# Design review: a helical minibinder against ErpA

The binder covered a surface of ErpA made up of the N-terminal segment and a neighboring stretch of strands and loops, where hydrophobic side chains lie among charged and polar ones. The target is the iron-sulfur cluster insertion protein from Wigglesworthia glossinidia brevipalpis. All structures and binding outcomes here were predicted by computation, and none came from an assay.

Target sequence: MENNKLFNLKLTDLAKNKIKNLLKEEKNKNKKFRIYISGGGCNGFQYNFILDEKINKEDHLILFLDVEIVIDSISLQYLIGGVVDYKEELLESCFFVINPNAKTTCSCGTSFSI

Starting binder, 73 residues: GPAEIRARIQRLVEIFHGITAVYVDLLINGGLSDDEEEDLKDRYQAIQDFFNDEVEILEEELEAEEALEAANQ

In the starting model, the binder's first helix ran from target Leu6 and Phe7 past Leu61 to Ile55, Asn56 and Lys57. Its second helix covered target Leu63 and the segment from Asn4 to Leu6. A script chose the changes, and each candidate was built on and compared with the current lead, the best design up to that point.

## 1. H17L+Q45D

H17L+Q45D was predicted to be severely damaging. Binder His17 had hydrogen-bonded to the backbone of target Leu6 and rested against Phe7, while binder Gln45 had covered target Leu63. The candidate could not be placed reliably on the target, and neither change could be singled out as the cause.

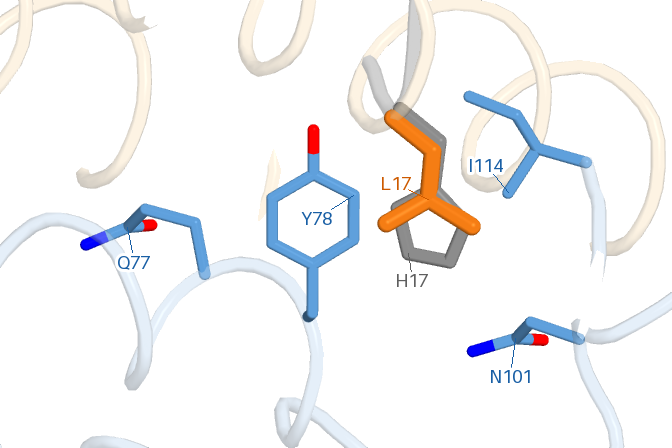
H17L is shown with the old binder laid onto the new pose, the old side chain in gray, the new one in orange, and target Gln77, Tyr78, Asn101 and Ile114 in blue. In every panel, a dashed line is a polar contact in that particular model; the text goes by what most predictions agree on, which may be fewer bonds.

## 2. V24A+I28V

The predicted effect of V24A+I28V was negative. Binder Val24 had sat against target Lys57 and Leu61, which alanine only grazed, whereas binder Val28 still reached target Ile55 and Asn56. Lost hydrophobic bulk at position 24 seemed the likelier cause.

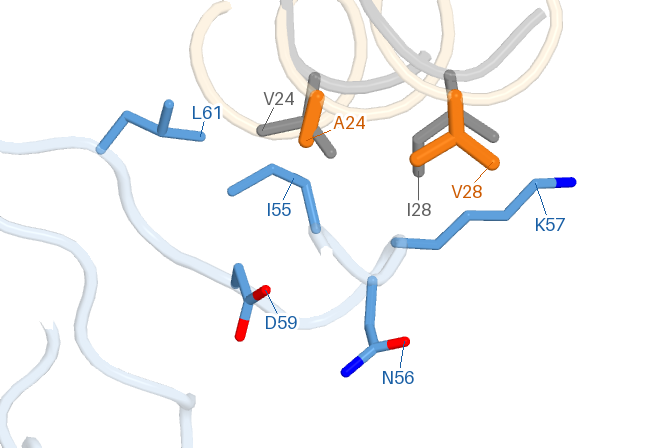
V24A+I28V is shown with target Ile55, Asn56, Lys57, Asp59 and Leu61.

## 3. N29D

N29D was predicted to improve binding, and this candidate became the current lead. Binder Asn29, on the first helix, had no stable partner, but aspartate formed a salt bridge with target Lys57. Binder Ile28 also gained contact with that lysine, and binder Lys41 with target Glu68. Extra negative charge near the target lysine plausibly helped.

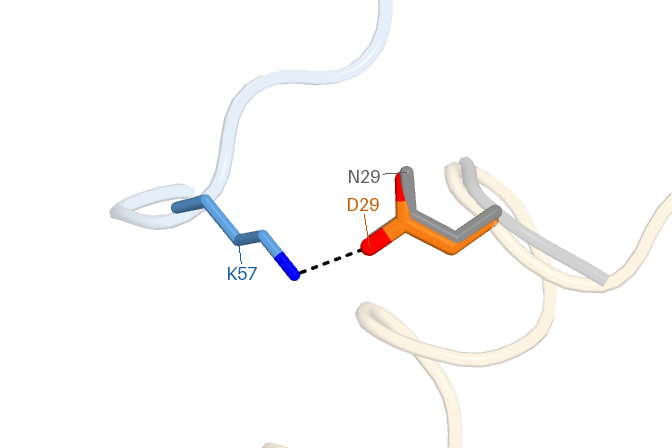
N29D is shown with target Lys57.

## 4. I28W

I28W was predicted to be tolerated, without gain, and was not kept. Binder Ile28 had touched target Ile55, Asn56 and Lys57. Tryptophan retained only Lys57, and the salt bridge from binder Asp29 disappeared. The contacts did not explain why these losses cost so little.

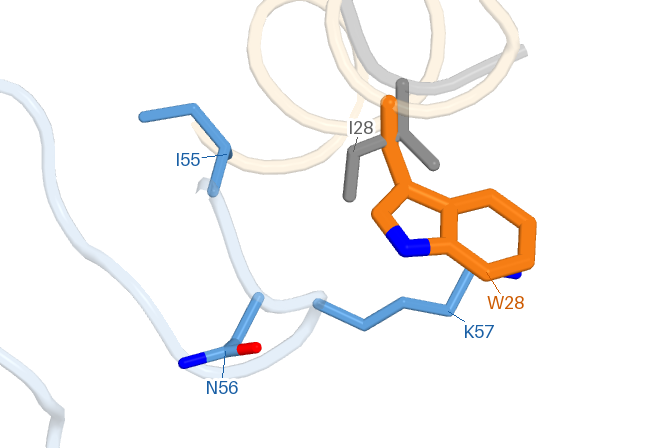
I28W appears beside target Ile55, Asn56 and Lys57.

## 5. D25W

With D25W, the candidate was predicted to bind worse. Binder Asp25 had formed a salt bridge with target Lys57, while tryptophan found no lasting partner, and binder Asp29 lost its bridge too. A large uncharged ring probably suited this charged edge poorly.

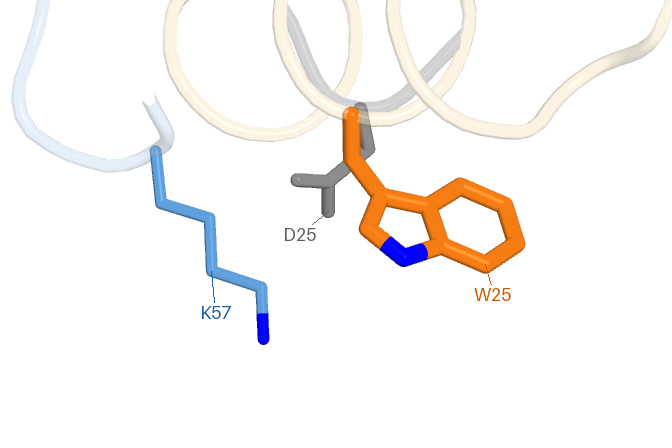
D25W is shown with target Lys57.

## 6. I28K

I28K was computed to be unfavorable. The new lysine kept contact with target Ile55 but gave up Asn56 and Lys57, and binder Val24 and Asp29 also parted from target Lys57. Repulsion between the two lysines would account for that pattern.

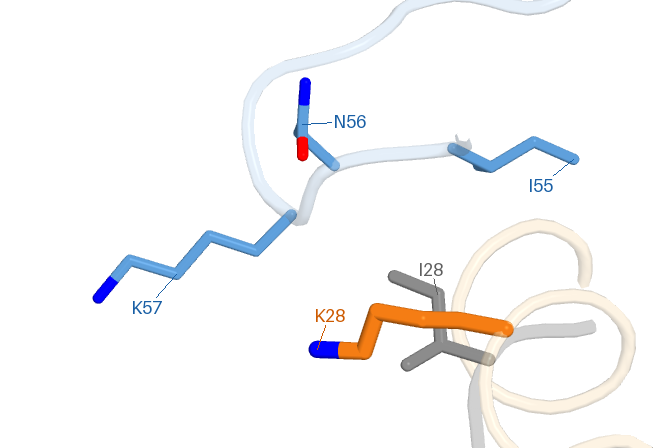
I28K is drawn with target Ile55, Asn56 and Lys57.

## 7. I28V+E37K

I28V+E37K was predicted to impair binding. Binder Val28 reached only target Ile55, and binder Val24 lost target Leu61. Position 37, on the binder's second helix, had no persistent target contact before or after, so any effect of its charge reversal was presumably indirect.

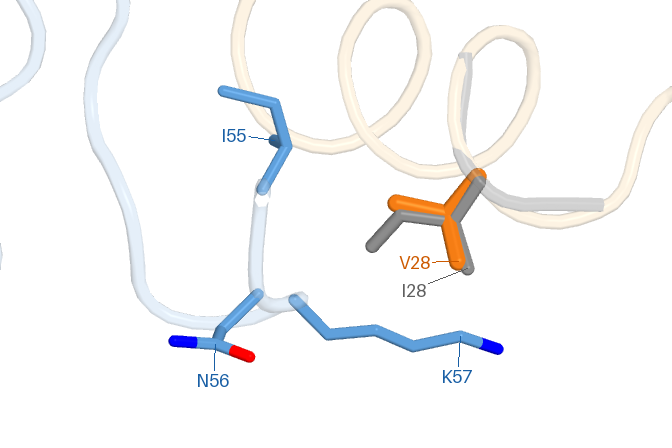
I28V is shown with target Ile55, Asn56 and Lys57.

## 8. R43L+N52Q

For R43L+N52Q, the predicted effect was negative. Binder position 43 stayed out of the interface. Binder Asn52 had hydrogen-bonded to the backbone of target Lys5 and Leu6, whereas glutamine kept the Lys5 bond and lay against Asn4 and Leu6. Binder Gln45 also lost its bond to the backbone of target Leu65. This pairing alone could not show which change was responsible.

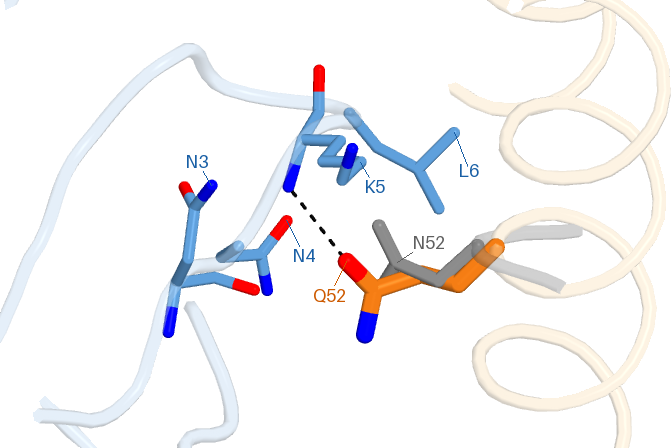
N52Q appears with target Asn3, Asn4, Lys5 and Leu6.

## 9. H17V

H17V was computed to be neutral, and the current lead stood. Valine gave up the histidine's hydrogen bond to the backbone of target Leu6, but stayed against Phe7 and reached His60. The new side-chain contact may have offset the lost bond.

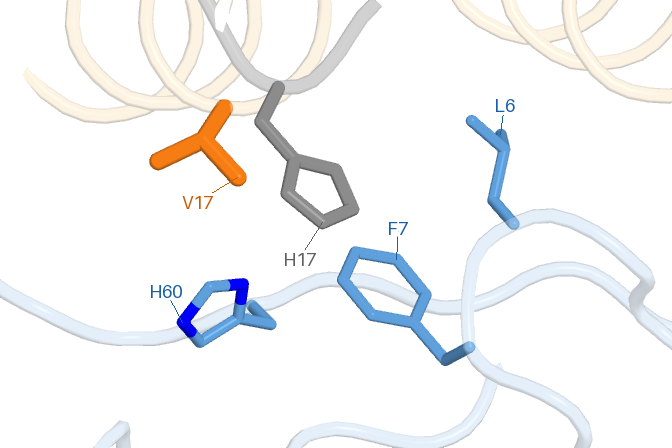
H17V is drawn with target Leu6, Phe7 and His60.

## 10. V13F+D25S

The V13F+D25S candidate was predicted to bind far worse. Binder Val13 had touched target Leu6, and binder Asp25 had paired with target Lys57, but no dependable binding arrangement emerged after the changes. Crowding by the phenyl ring, loss of the charge, or both could have been responsible.

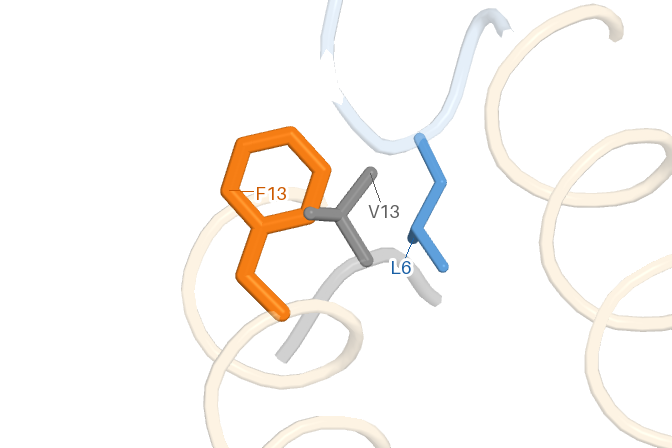
V13F is shown with target Leu6.

## 11. V13T

V13T was predicted to be damaging. Threonine resembles valine in size and branching, yet it only brushed target Leu6, where valine had made firmer contact. Trading a methyl group for a hydroxyl probably weakened a small hydrophobic patch.

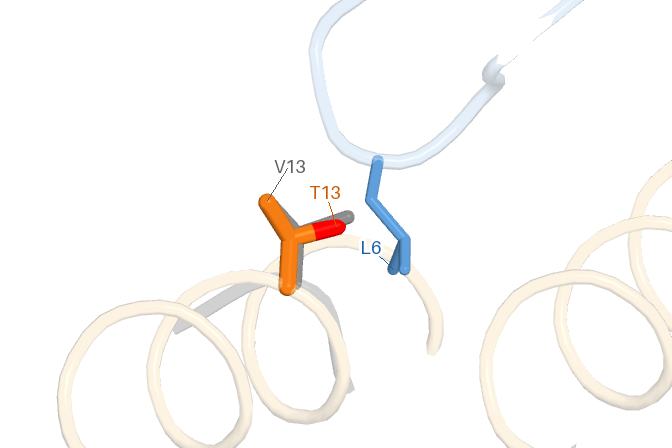
V13T appears beside target Leu6.

## 12. T20S+D49N

T20S+D49N was computed to be strongly favorable, and both changes joined N29D in the current lead. Binder Thr20 had skimmed target Phe7, His60 and Leu61, and serine stayed lightly against Phe7 and Leu61. Binder position 49 had no regular partner in either form.

The contacts did not explain the gain, since binder Asp29 lost its salt bridge and binder Asn52 its bond to the backbone of target Leu6. A smaller residue at 20 may have let the helix settle better, or removing a charge at 49 may have suited this acidic target, but neither change was tried alone.

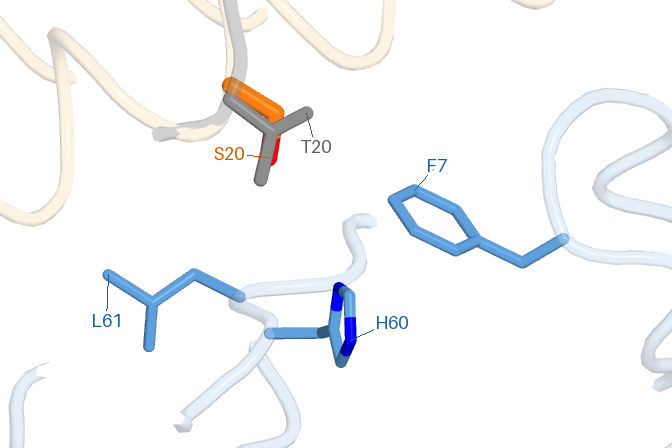
T20S is shown with target Phe7, His60 and Leu61.

## 13. I28V

On its own, I28V left predicted binding essentially unchanged and was not adopted. Valine held target Ile55 and Asn56 but not Lys57, which also lost its salt bridge to binder Asp25. This pointed to V24A and E37K as the liabilities in candidates 2 and 7, although those were built on earlier leads.

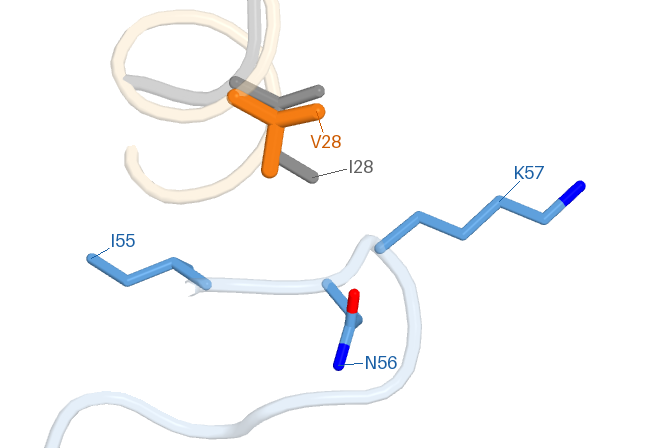
I28V is drawn with target Ile55, Asn56 and Lys57.

## 14. Q45K

Q45K was predicted to be tolerated but offered no advantage, so glutamine stayed. Lysine still lay against target Leu63 while losing the hydrogen bond to the backbone of Leu65. New bonds from binder Gln48 to the backbone of target Leu61, and from binder Asn52 to target Asn4, may have compensated.

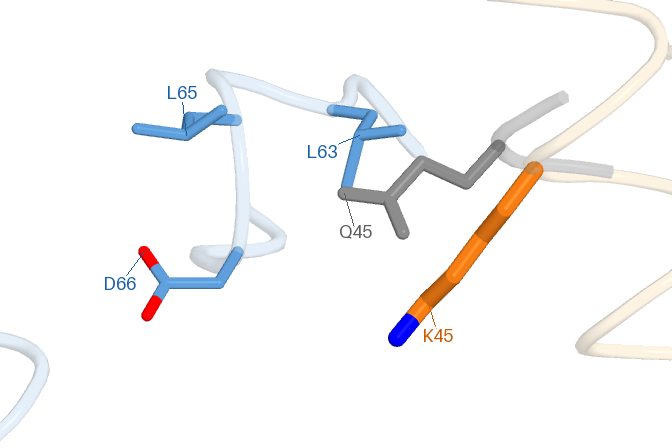
Q45K appears with target Leu63, Leu65 and Asp66.

## 15. V13I+S20D

V13I+S20D was computed to be unfavorable. Binder Ile13 made only glancing contact with target Lys5 and Leu6. Binder Asp20 gained a hydrogen bond to target His60, but binder Val24 and Tyr44 lost their hydrophobic contacts with target Leu61 and Leu63, respectively. Partly burying a charge may have cost more than the bond returned, though V13I could also have contributed.

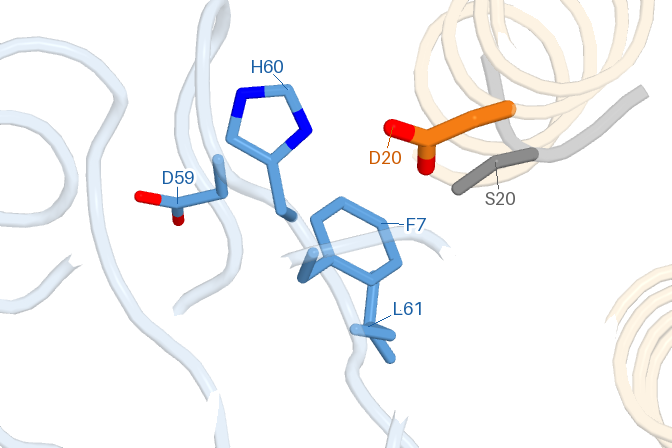
S20D is shown with target Phe7, Asp59, His60 and Leu61.

## 16. S20F

S20F was predicted to impair binding severely. Serine had fitted beside target Phe7 and Leu61, whereas phenylalanine left the binder without a credible docked position. Most likely there was no room for the ring between helix and target.

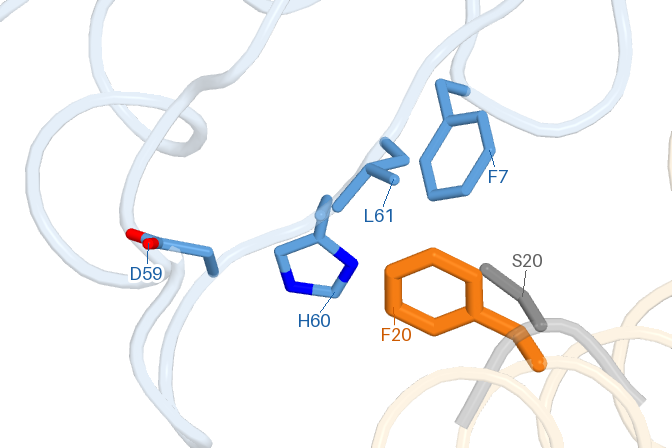
S20F is drawn with target Phe7, Asp59, His60 and Leu61.

## 17. R43L

The predicted effect of R43L was negligible, and it was not carried forward. Neither side chain engaged the target from this second-helix position. Binder Asp29 regained its salt bridge with target Lys57, to no evident benefit.

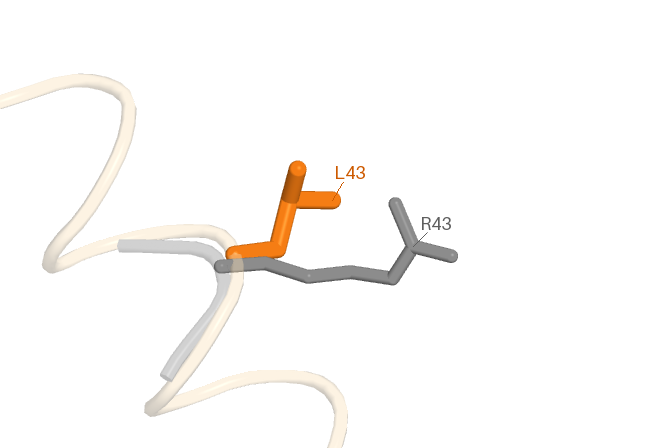
R43L is shown with no target residue close enough to be drawn.

## 18. R43K

R43K was computed to be neutral, leaving the current lead in place. Lysine likewise found no target partner, which suggested that binder position 43 mattered little. The salt bridge from binder Asp25 to target Lys57 disappeared without a clear penalty.

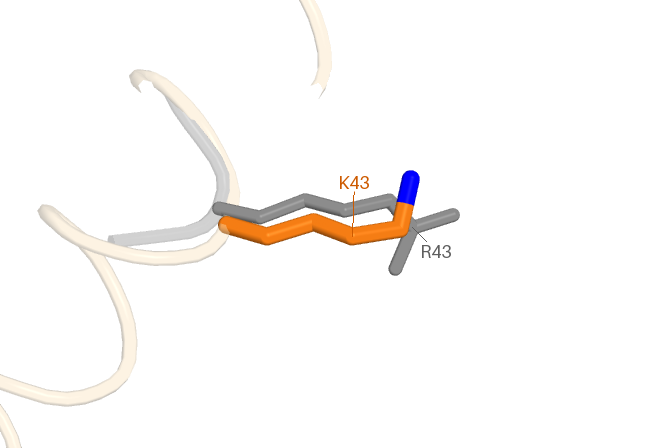
R43K appears without target residues, as none lies near enough.

## 19. N52Q

N52Q alone was predicted to be slightly advantageous and was kept. The longer amide preserved the hydrogen bond to the backbone of target Lys5, added one to the backbone of Asn3, and rested against Asn4 and Leu6. Binder Gln48 also gained contact with target Leu6. Extra reach plausibly helped, but seemed to depend on context: in candidate 8, with R43L and before T20S+D49N, glutamine had not made the Asn3 bond.

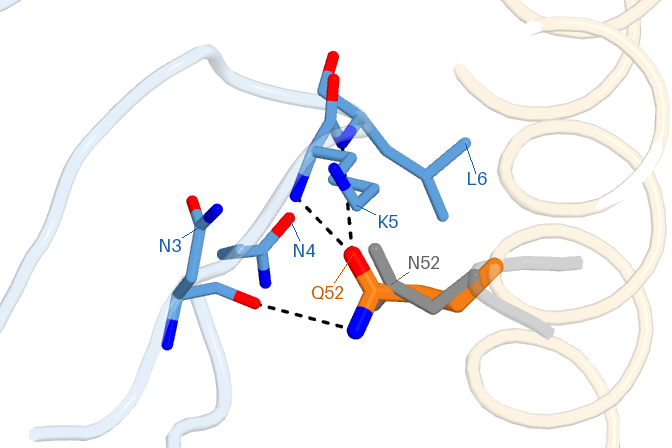
N52Q is shown with target Asn3, Asn4, Lys5 and Leu6.

## The final design

Candidate 19 was the best overall, carrying T20S+N29D+D49N+N52Q. It was predicted to bind far better than the starting binder, and its interface was modelled with confidence.

Final sequence: GPAEIRARIQRLVEIFHGISAVYVDLLIDGGLSDDEEEDLKDRYQAIQNFFQDEVEILEEELEAEEALEAANQ

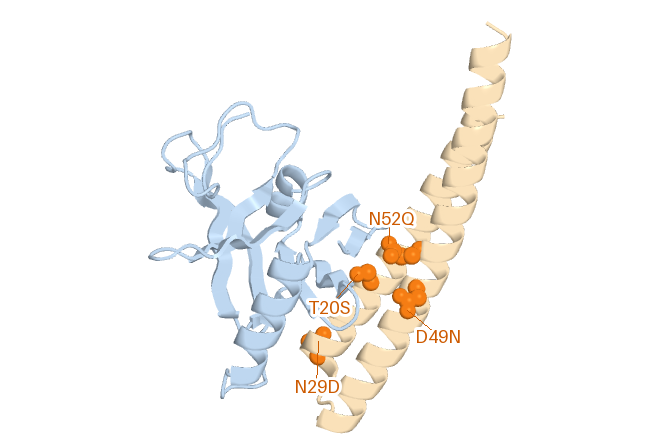
The final complex is shown with the target in pale blue, the binder in pale orange, and side chains that differ from the start as orange spheres.

## What ErpA wants from a binder

The predictions favored hydrophobic cover for two target patches. Target Leu6 and Phe7 were covered by binder Phe16, His17 and Phe51, and target Leu61 and Leu63 by binder Tyr23, Val24, Tyr44, Gln45 and Gln48. Polar side chains also reached the target backbone, from binder His17, Tyr44, Gln45, Gln48 and Gln52, although the bonds at 17 and 45 appeared replaceable. At the edges, binder Tyr23 hydrogen-bonded to target Glu68 and binder Glu59 paired with target Lys5. The roles of binder positions 16, 23, 44, 48, 51 and 59 rested on modelled contacts alone, since none was varied.

Along the binder, the predictions favored a small nonpolar residue at 13, a small uncharged one at 20, probably valine over alanine at 24, a hydrophobic residue at 28, and, narrowly, glutamine at 52. Ser20 and Asn49 were supported only as a pair. Aspartates at 25 and 29 suited the region around target Lys57, though neither salt bridge appeared indispensable.

The predictions argued against bulky aromatics at binder positions 20 and 25, a polar residue at 13, and positive charge at 28. Phenylalanine at 13, aspartate at 20 or 45, and lysine at 37 remained suspect, but each was seen only alongside another change.